# Varying an antibody against a Paenibacillus YolD-like protein

The antibody Fv studied here covers an acid-rich helical face of a YolD-like family protein from Paenibacillus, along with a neighboring patch of strands and a loop where nonpolar and polar side chains mix. All structures and binding outcomes are computed predictions, not measurements.

Target: MYAVPKPTKTKKDSRPSRDDFELQELAEQLDEARESRTQLSFTIWRKPNTVKGIVTKMDPGTQRVHIQTSYEGILKVPFLDILRAEHFE

Starting antibody: VH: QVQLQQSGPRLVRPSQTLSLTCAISGDSITRRARSWSWIRQSPSRGLEWLGRTYPYGRWSNDYAVSVKSRITVNPDTSRNQFTLQLNSVTPEDTALYYCARGRGIISPSAFDYWGQGTLVTVSS VL: QSALTQPASVSGSPGQSITISCTGTSSDIGGNDGVTWYQQHPDKAPKVLLYYVSLRFSGVSSRFSGSKSGNTASLTISGLQAEDQADYHCSSYAGGNTTVFGGGTKLTVL

This is the structural model for those sequences.
Amino acid sequence: MYAVPKPTKTKKDSRPSRDDFELQELAEQLDEARESRTQLSFTIWRKPNTVKGIVTKMDPGTQRVHIQTSYEGILKVPFLDILRAEHFE
Amino acid sequence: QVQLQQSGPRLVRPSQTLSLTCAISGDSITRRARSWSWIRQSPSRGLEWLGRTYPYGRWSNDYAVSVKSRITVNPDTSRNQFTLQLNSVTPEDTALYYCARGRGIISPSAFDYWGQGTLVTVSS
Amino acid sequence: QSALTQPASVSGSPGQSITISCTGTSSDIGGNDGVTWYQQHPDKAPKVLLYYVSLRFSGVSSRFSGSKSGNTASLTISGLQAEDQADYHCSSYAGGNTTVFGGGTKLTVL
């Protein structure tokens, strides 16, 4: 069983780079979770804590992913700021 | 390897419907987070995006304002292809037509694979 | 008329740097980061260089870089080479979930 990487703190001066394949995989993951209404844990650049919620919309017009959270309402997060999204155990 | 192969007539008369088909190999038209577009190019207007189809939830379409009343882009999932229909053509629709794969939310204006192009002449 | 304005032509000598501008409005270039740059050689389809303003597509040389300020995006080509002689296009995501292109720029390498 592979260890699941822990979220790392976001660097203040640059966003971690990801290649085209990695970005495509993330986009597919988020759209699948939107369709299935799966709750995910999001690691977001420049946020110290993960965000938990359900993807409600993938908005290419604003390049934002809309995440419904329990306590903060809908967050509209730039797609590139989502470093990863993970399932709960 | 992803390839987009175009087919359709090269000569269309004014007022008729221009129909083109784009067949996809090495990828699936239903793959998430992709979109499928038609783009044309002419010396006088350069590159012009016409419209797209994509499967976020259900199949949806976006169309350029300039052709919105005349255009339809349809997926054909059983044949892994998509089509362009442009109604009521005029000589101003004469152009080199491309199909292209778009990157969706990653970069909606990025087209990473293109068909070979079909030069369509609209003339009496 | 193109929705985005590019200079019709630019030129440079081998080894130099050149910059190509792409100017739009707050509804496209100024309102989002969905800016893409393409290189097109004669008789070929356009090929993506940069997307999301400044991200290089896989396999694209680091000589190509991009930026945006206000309503103007810029493509910079450093260390200019003969093979860079081509047409360059910009595109942007625009209002109404549409995509718009610039008029194109012919780069001549002298």

Numbering runs sequentially along each chain and follows no antibody scheme. Each variant is built from the best design so far, the incumbent, and compared with it.

## 1. Light-chain S58T

In CDR-L2, S58 makes a backbone hydrogen bond to target D20. Threonine is predicted to be harmless. It keeps that bond and adds another to D20, but brings no clear benefit and is not carried forward.

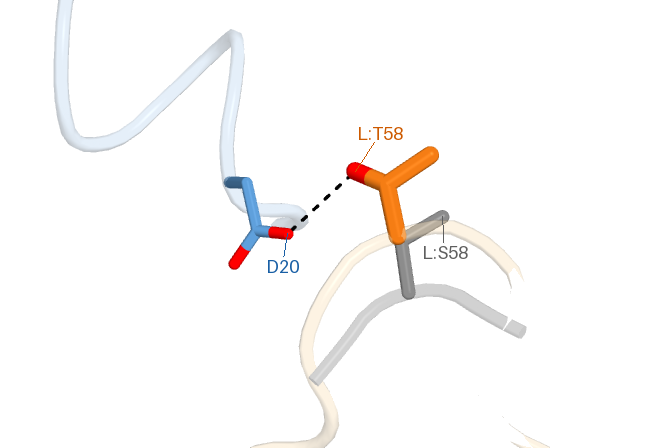
Light-chain S58T beside target D20, with the old side chain gray, the new one orange and target residues blue. Each close-up shows one of several predicted models, with close polar atoms joined by dashes; the text follows the consensus of the predictions, so the two can differ.

## 2. Light-chain Y52R

The ring of Y52, also in CDR-L2, lies against target Q63 and L80. Arginine is expected to reduce affinity sharply and is dropped. Its placement is uncertain, but a flexible, charged side chain is probably a poor substitute for a broad ring beside leucine.

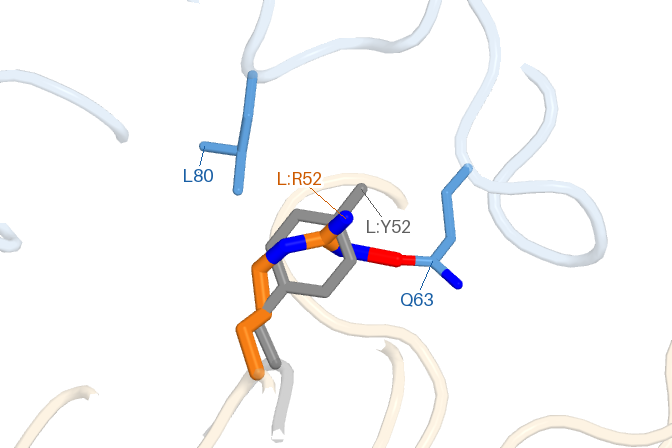
Light-chain Y52R with target Q63 and L80.

## 3. Heavy-chain Y56R and P108Y

Y56 in CDR-H2 rests against target D31, while P108 in CDR-H3 meets target P60 and Q63. The pair comes out far behind in the prediction, so the incumbent stays. Neither new residue can be placed reliably. Replacing a compact, rigid proline may disturb CDR-H3, though this variant cannot separate the two mutations.

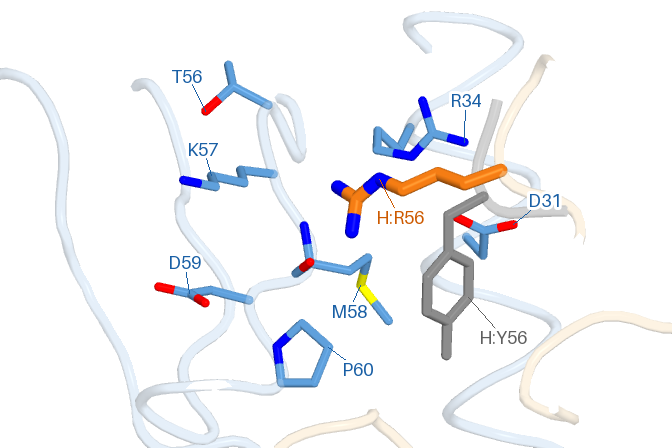
Heavy-chain Y56R, laid onto the earlier design's pose, with target D31, R34 and T56 through P60.

## 4. Heavy-chain R32V and light-chain G34A

Heavy-chain R32 in CDR-H1 stretches along the acidic helix, forming salt bridges with target D31 and E35. Light-chain G34 in CDR-L1 makes a backbone hydrogen bond to target Q63. Predicted binding is essentially unchanged, and neither mutation is kept.

Valine touches target E28 and D31 without the salt bridges, and alanine only grazes Q63. New contacts elsewhere, including heavy-chain Y54 against target P60, may offset the losses.

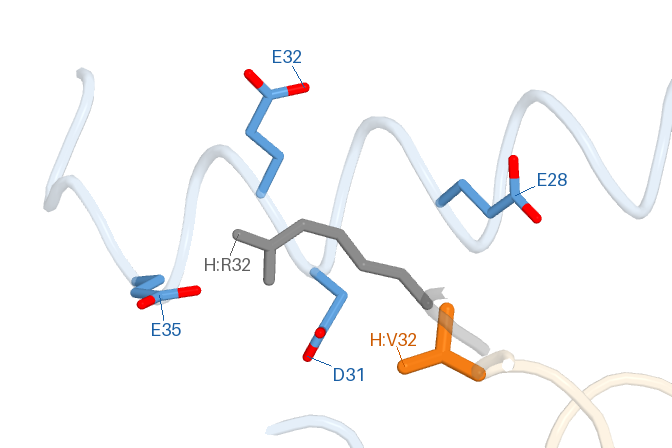
Heavy-chain R32V with target E28, D31, E32 and E35.

## 5. Light-chain N32S and Y51F

N32 in CDR-L1 brushes target G61 and Q63, and framework residue Y51 hydrogen-bonds to target D20. The variant comes out level in the prediction and is set aside. Serine remains marginal, while phenylalanine lies against target D20 and L23. That packing may compensate for losing both the hydrogen bond and the salt bridge from heavy-chain R103 to D20.

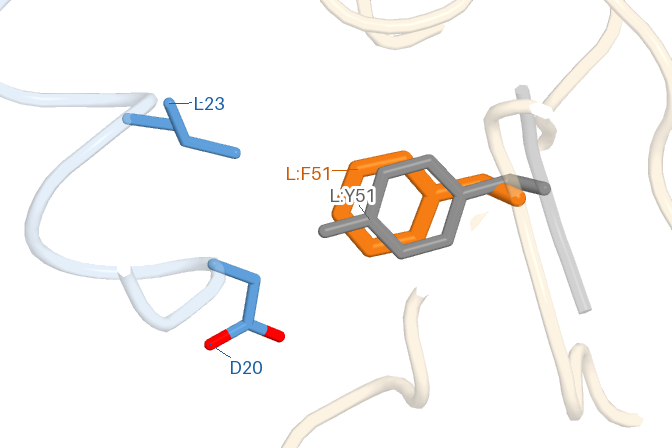
Light-chain Y51F with target D20 and L23.

## 6. Heavy-chain G57W and light-chain F57N

Heavy-chain G57 in CDR-H2 scarcely reaches target R34, whereas light-chain F57 in CDR-L2 covers target D20. Together the mutations are expected to hurt, and both are discarded. The modeled positions of the new residues are unreliable, so added bulk and the lost aromatic contact both remain possible causes.

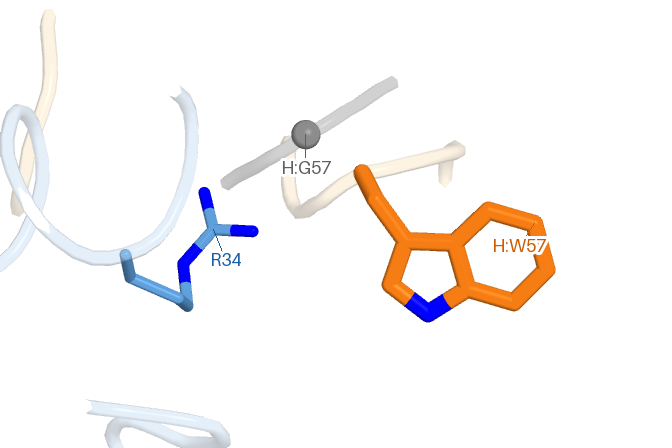
Heavy-chain G57W with target R34.

## 7. Heavy-chain S109D and light-chain N32T

Heavy-chain S109 in CDR-H3 has no persistent contact with the target, and light-chain N32 only skims target G61 and Q63. This combination is predicted to boost binding and becomes the incumbent.

Neither new side chain touches the target steadily, so direct contacts do not explain the gain. Heavy-chain Y54 now meets target P60, and heavy-chain I106 gains a backbone hydrogen bond to target Q63, suggesting that the loops settle differently.

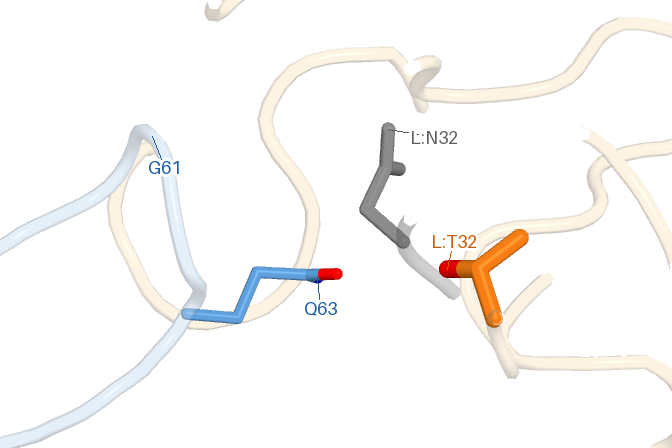
Light-chain N32T with target G61 and Q63.

## 8. Light-chain G34E and Y52F

In the incumbent, G34 lightly touches target Q63, while Y52 hydrogen-bonds to Q63 and rests against both it and L80. The pair is predicted to be very harmful and is rejected.

Glutamate takes up a hydrogen bond to Q63, and phenylalanine retains only the L80 contact. The cost could come from removing the tyrosine hydroxyl, from crowding a charge into a glycine's space, or both.

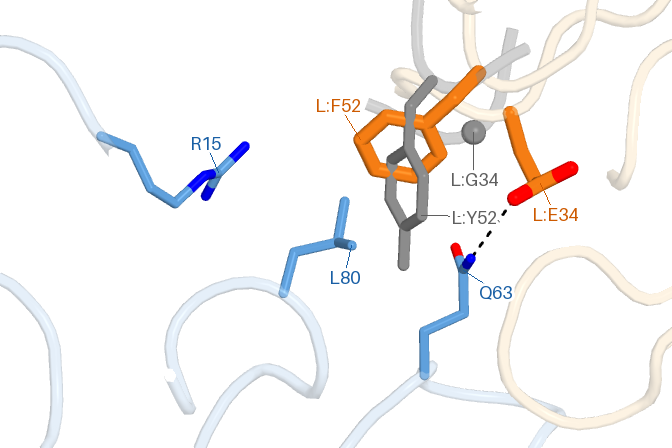
Light-chain Y52F and G34E with target R15, Q63 and L80.

## 9. Heavy-chain G57S and R103M

G57 sits at the fringe near target R34. R103 in CDR-H3 forms a salt bridge with target D20 and hydrogen-bonds to its backbone. The mutations are expected neither to help nor to hurt, leaving the incumbent in place. Serine stays peripheral and methionine hardly reaches D20, which suggests that this salt bridge is dispensable.

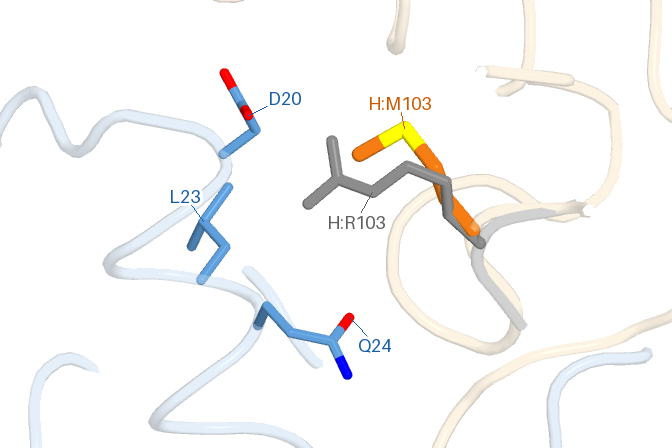
Heavy-chain R103M with target D20, L23 and Q24.

## 10. Heavy-chain P55Y and Y56S

Within CDR-H2, P55 makes no lasting target contact, while Y56 lies across target D31, M58 and P60. The variant comes out ahead in the prediction, and both mutations are carried forward.

Serine hydrogen-bonds to target D31 and R34, with a backbone bond to R34 as well. A small hydroxyl side chain can donate and accept hydrogen bonds, which may suit these oppositely charged neighbors. Y55 has no steady target contact, but removing proline could reshape the loop, so neither mutation earns the credit alone.

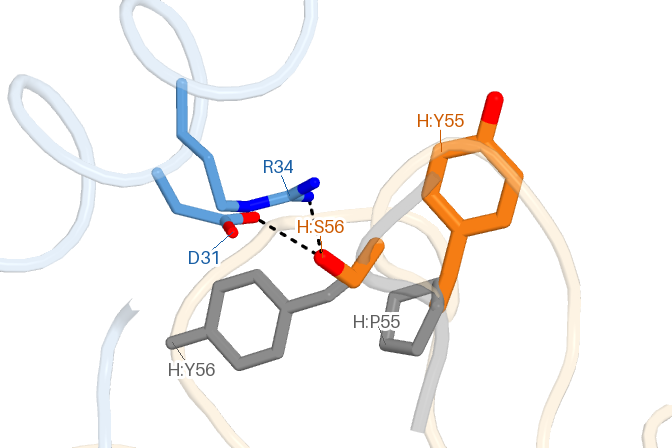
Heavy-chain Y56S and P55Y with target D31 and R34, the old binder laid onto the new pose.

## 11. Heavy-chain R32K and light-chain F57N

Heavy-chain R32 pairs with target D31 and E35 and touches E32, while light-chain F57 lies against target D20. These mutations are predicted to diminish binding greatly and are not kept.

Lysine retains only the E35 salt bridge, and asparagine nearly loses D20. Because valine was tolerated at heavy-chain position 32 and both variants containing F57N fall behind, the missing ring is a plausible cause, though it is never tested alone.

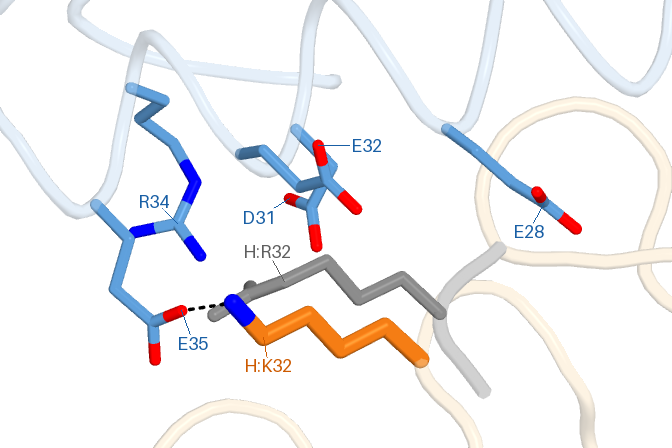
Heavy-chain R32K with target E28, D31, E32, R34 and E35.

## 12. Heavy-chain A33H and S56Q

A33 in CDR-H1 nestles against target A27 and E28, with a backbone hydrogen bond to Q24. S56 links target D31 and R34. The variant is expected to reduce affinity substantially, so the incumbent stands.

Histidine contacts target E28 and D31 instead, and glutamine keeps only the D31 bond. Heavy-chain R32 also loses packing, as though the larger residues prevent a close fit against the helix.

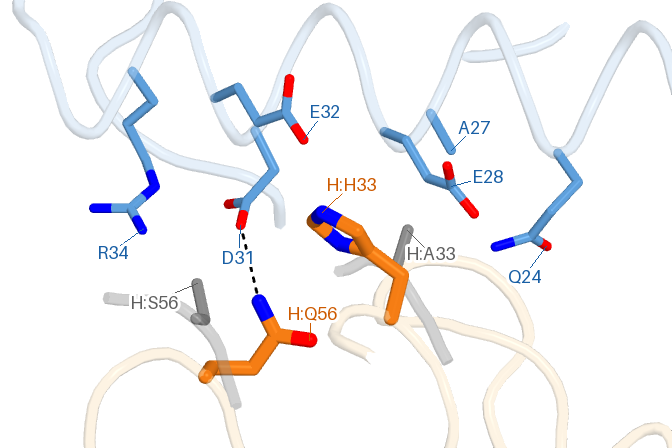
Heavy-chain A33H and S56Q with target Q24, A27, E28, D31, E32 and R34.

## 13. Light-chain T32N

T32 now hydrogen-bonds to target Q63, and this mutation restores the starting asparagine. It is predicted to be helpful, making the variant the new incumbent.

Asparagine merely brushes target G61, so the contacts leave the gain unexplained. The result hints that heavy-chain S109D drove the improvement in variant 7, although CDR-H2 has changed since then.

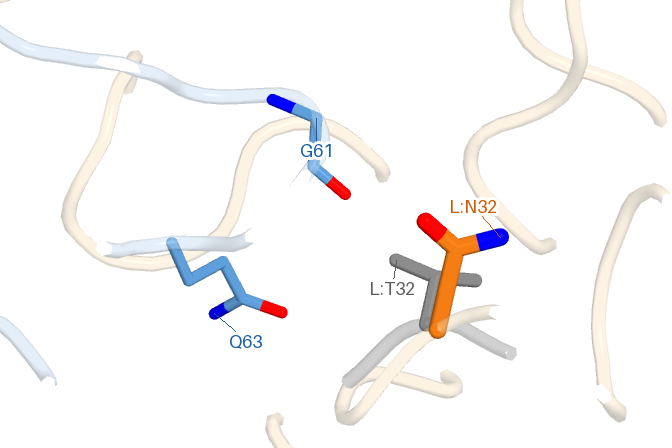
Light-chain T32N with target G61 and Q63.

## 14. Heavy-chain I106V

I106 in CDR-H3 sits among target L23, Q24, A27 and F79. Valine comes out behind in the prediction, and isoleucine stays. One carbon smaller, valine keeps the other contacts but no longer reaches A27, probably underfilling this largely nonpolar site.

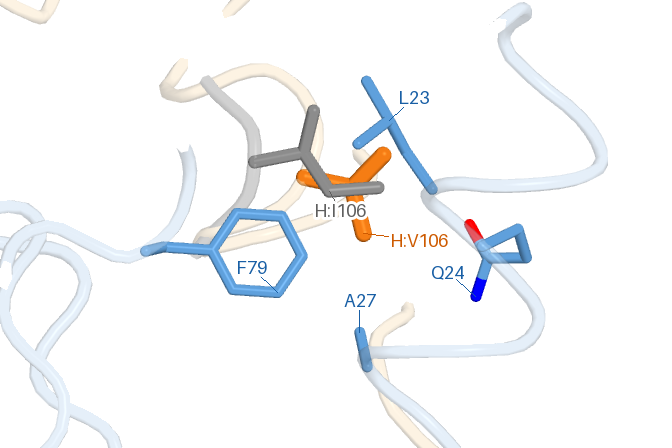
Heavy-chain I106V with target L23, Q24, A27 and F79.

## 15. Heavy-chain I106V and light-chain D33N

The same shortening of heavy-chain I106 is paired with a mutation of light-chain D33, a CDR-L1 residue that forms a salt bridge with target R64. Together they are expected to hurt severely, and neither is adopted.

Valine again misses target A27, and the neutral asparagine has no stable partner. The drop exceeds that for I106V alone, implying that the charge pair matters, at least alongside valine.

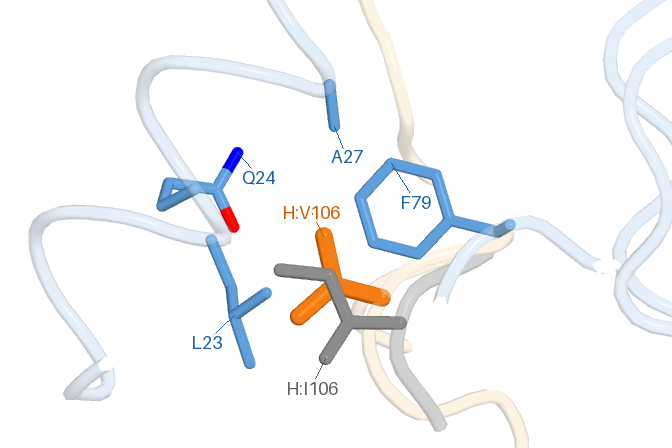
Heavy-chain I106V in the double mutant, with target L23, Q24, A27 and F79.

## 16. Heavy-chain S56R and R103M

S56 hydrogen-bonds to target D31 and R34, and R103 pairs with target D20. The changes are predicted to be harmless but offer no advantage, so they are not retained.

Arginine lies against target D31 and preserves the backbone bond to target R34, while methionine only grazes D20 and Q24. Position 56 can evidently accept a long side chain. That shifts suspicion toward heavy-chain P108Y in variant 3 and A33H in variant 12, without isolating either.

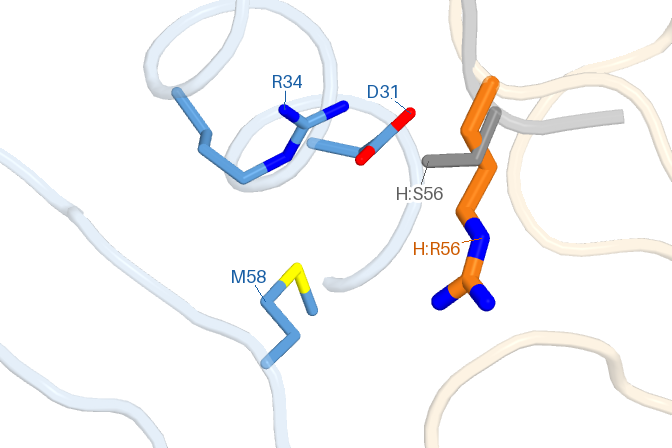
Heavy-chain S56R with target D31, R34 and M58.

## The resulting antibody

Variant 13 is the best overall and comes out far ahead of the start in the prediction. It carries heavy-chain P55Y, Y56S and S109D with the starting light chain, and its interface is modeled with confidence.

Final antibody: VH: QVQLQQSGPRLVRPSQTLSLTCAISGDSITRRARSWSWIRQSPSRGLEWLGRTYYSGRWSNDYAVSVKSRITVNPDTSRNQFTLQLNSVTPEDTALYYCARGRGIISPDAFDYWGQGTLVTVSS VL: QSALTQPASVSGSPGQSITISCTGTSSDIGGNDGVTWYQQHPDKAPKVLLYYVSLRFSGVSSRFSGSKSGNTASLTISGLQAEDQADYHCSSYAGGNTTVFGGGTKLTVL

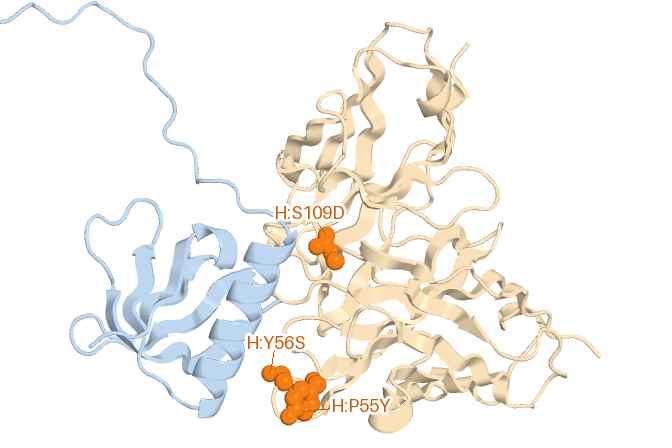
The final complex, with the target pale blue, the antibody pale orange and side chains that differ from the start as orange spheres.

## What this target wants from a binder

At the center, the predictions favor a nonpolar CDR-H3. Heavy-chain I105 meets target M58 and F79, P108 meets target P60, and I106 fills the site around target L23 and A27 better than valine does.

Along the helix, heavy-chain R31, R32 and R34 complement target E28, D31 and E35, with a small A33 allowing close approach. The best design combines heavy-chain S56, hydrogen-bonded to target D31 and R34, with Y55 and D109, whose contributions are probably indirect.

On the light chain, the predictions favor tyrosine at 52 against target Q63 and L80, an aromatic ring at 57 over target D20, an acid at 33 facing target R64, and asparagine over threonine at 32.

They argue against shortening heavy-chain I106 or putting arginine at light-chain 52 and, less certainly, against bulk at heavy-chain 33 and 108 or light-chain 34. Salt bridges deserve individual judgment: those from heavy-chain R32 and R103 can be lost in some combinations with little predicted change.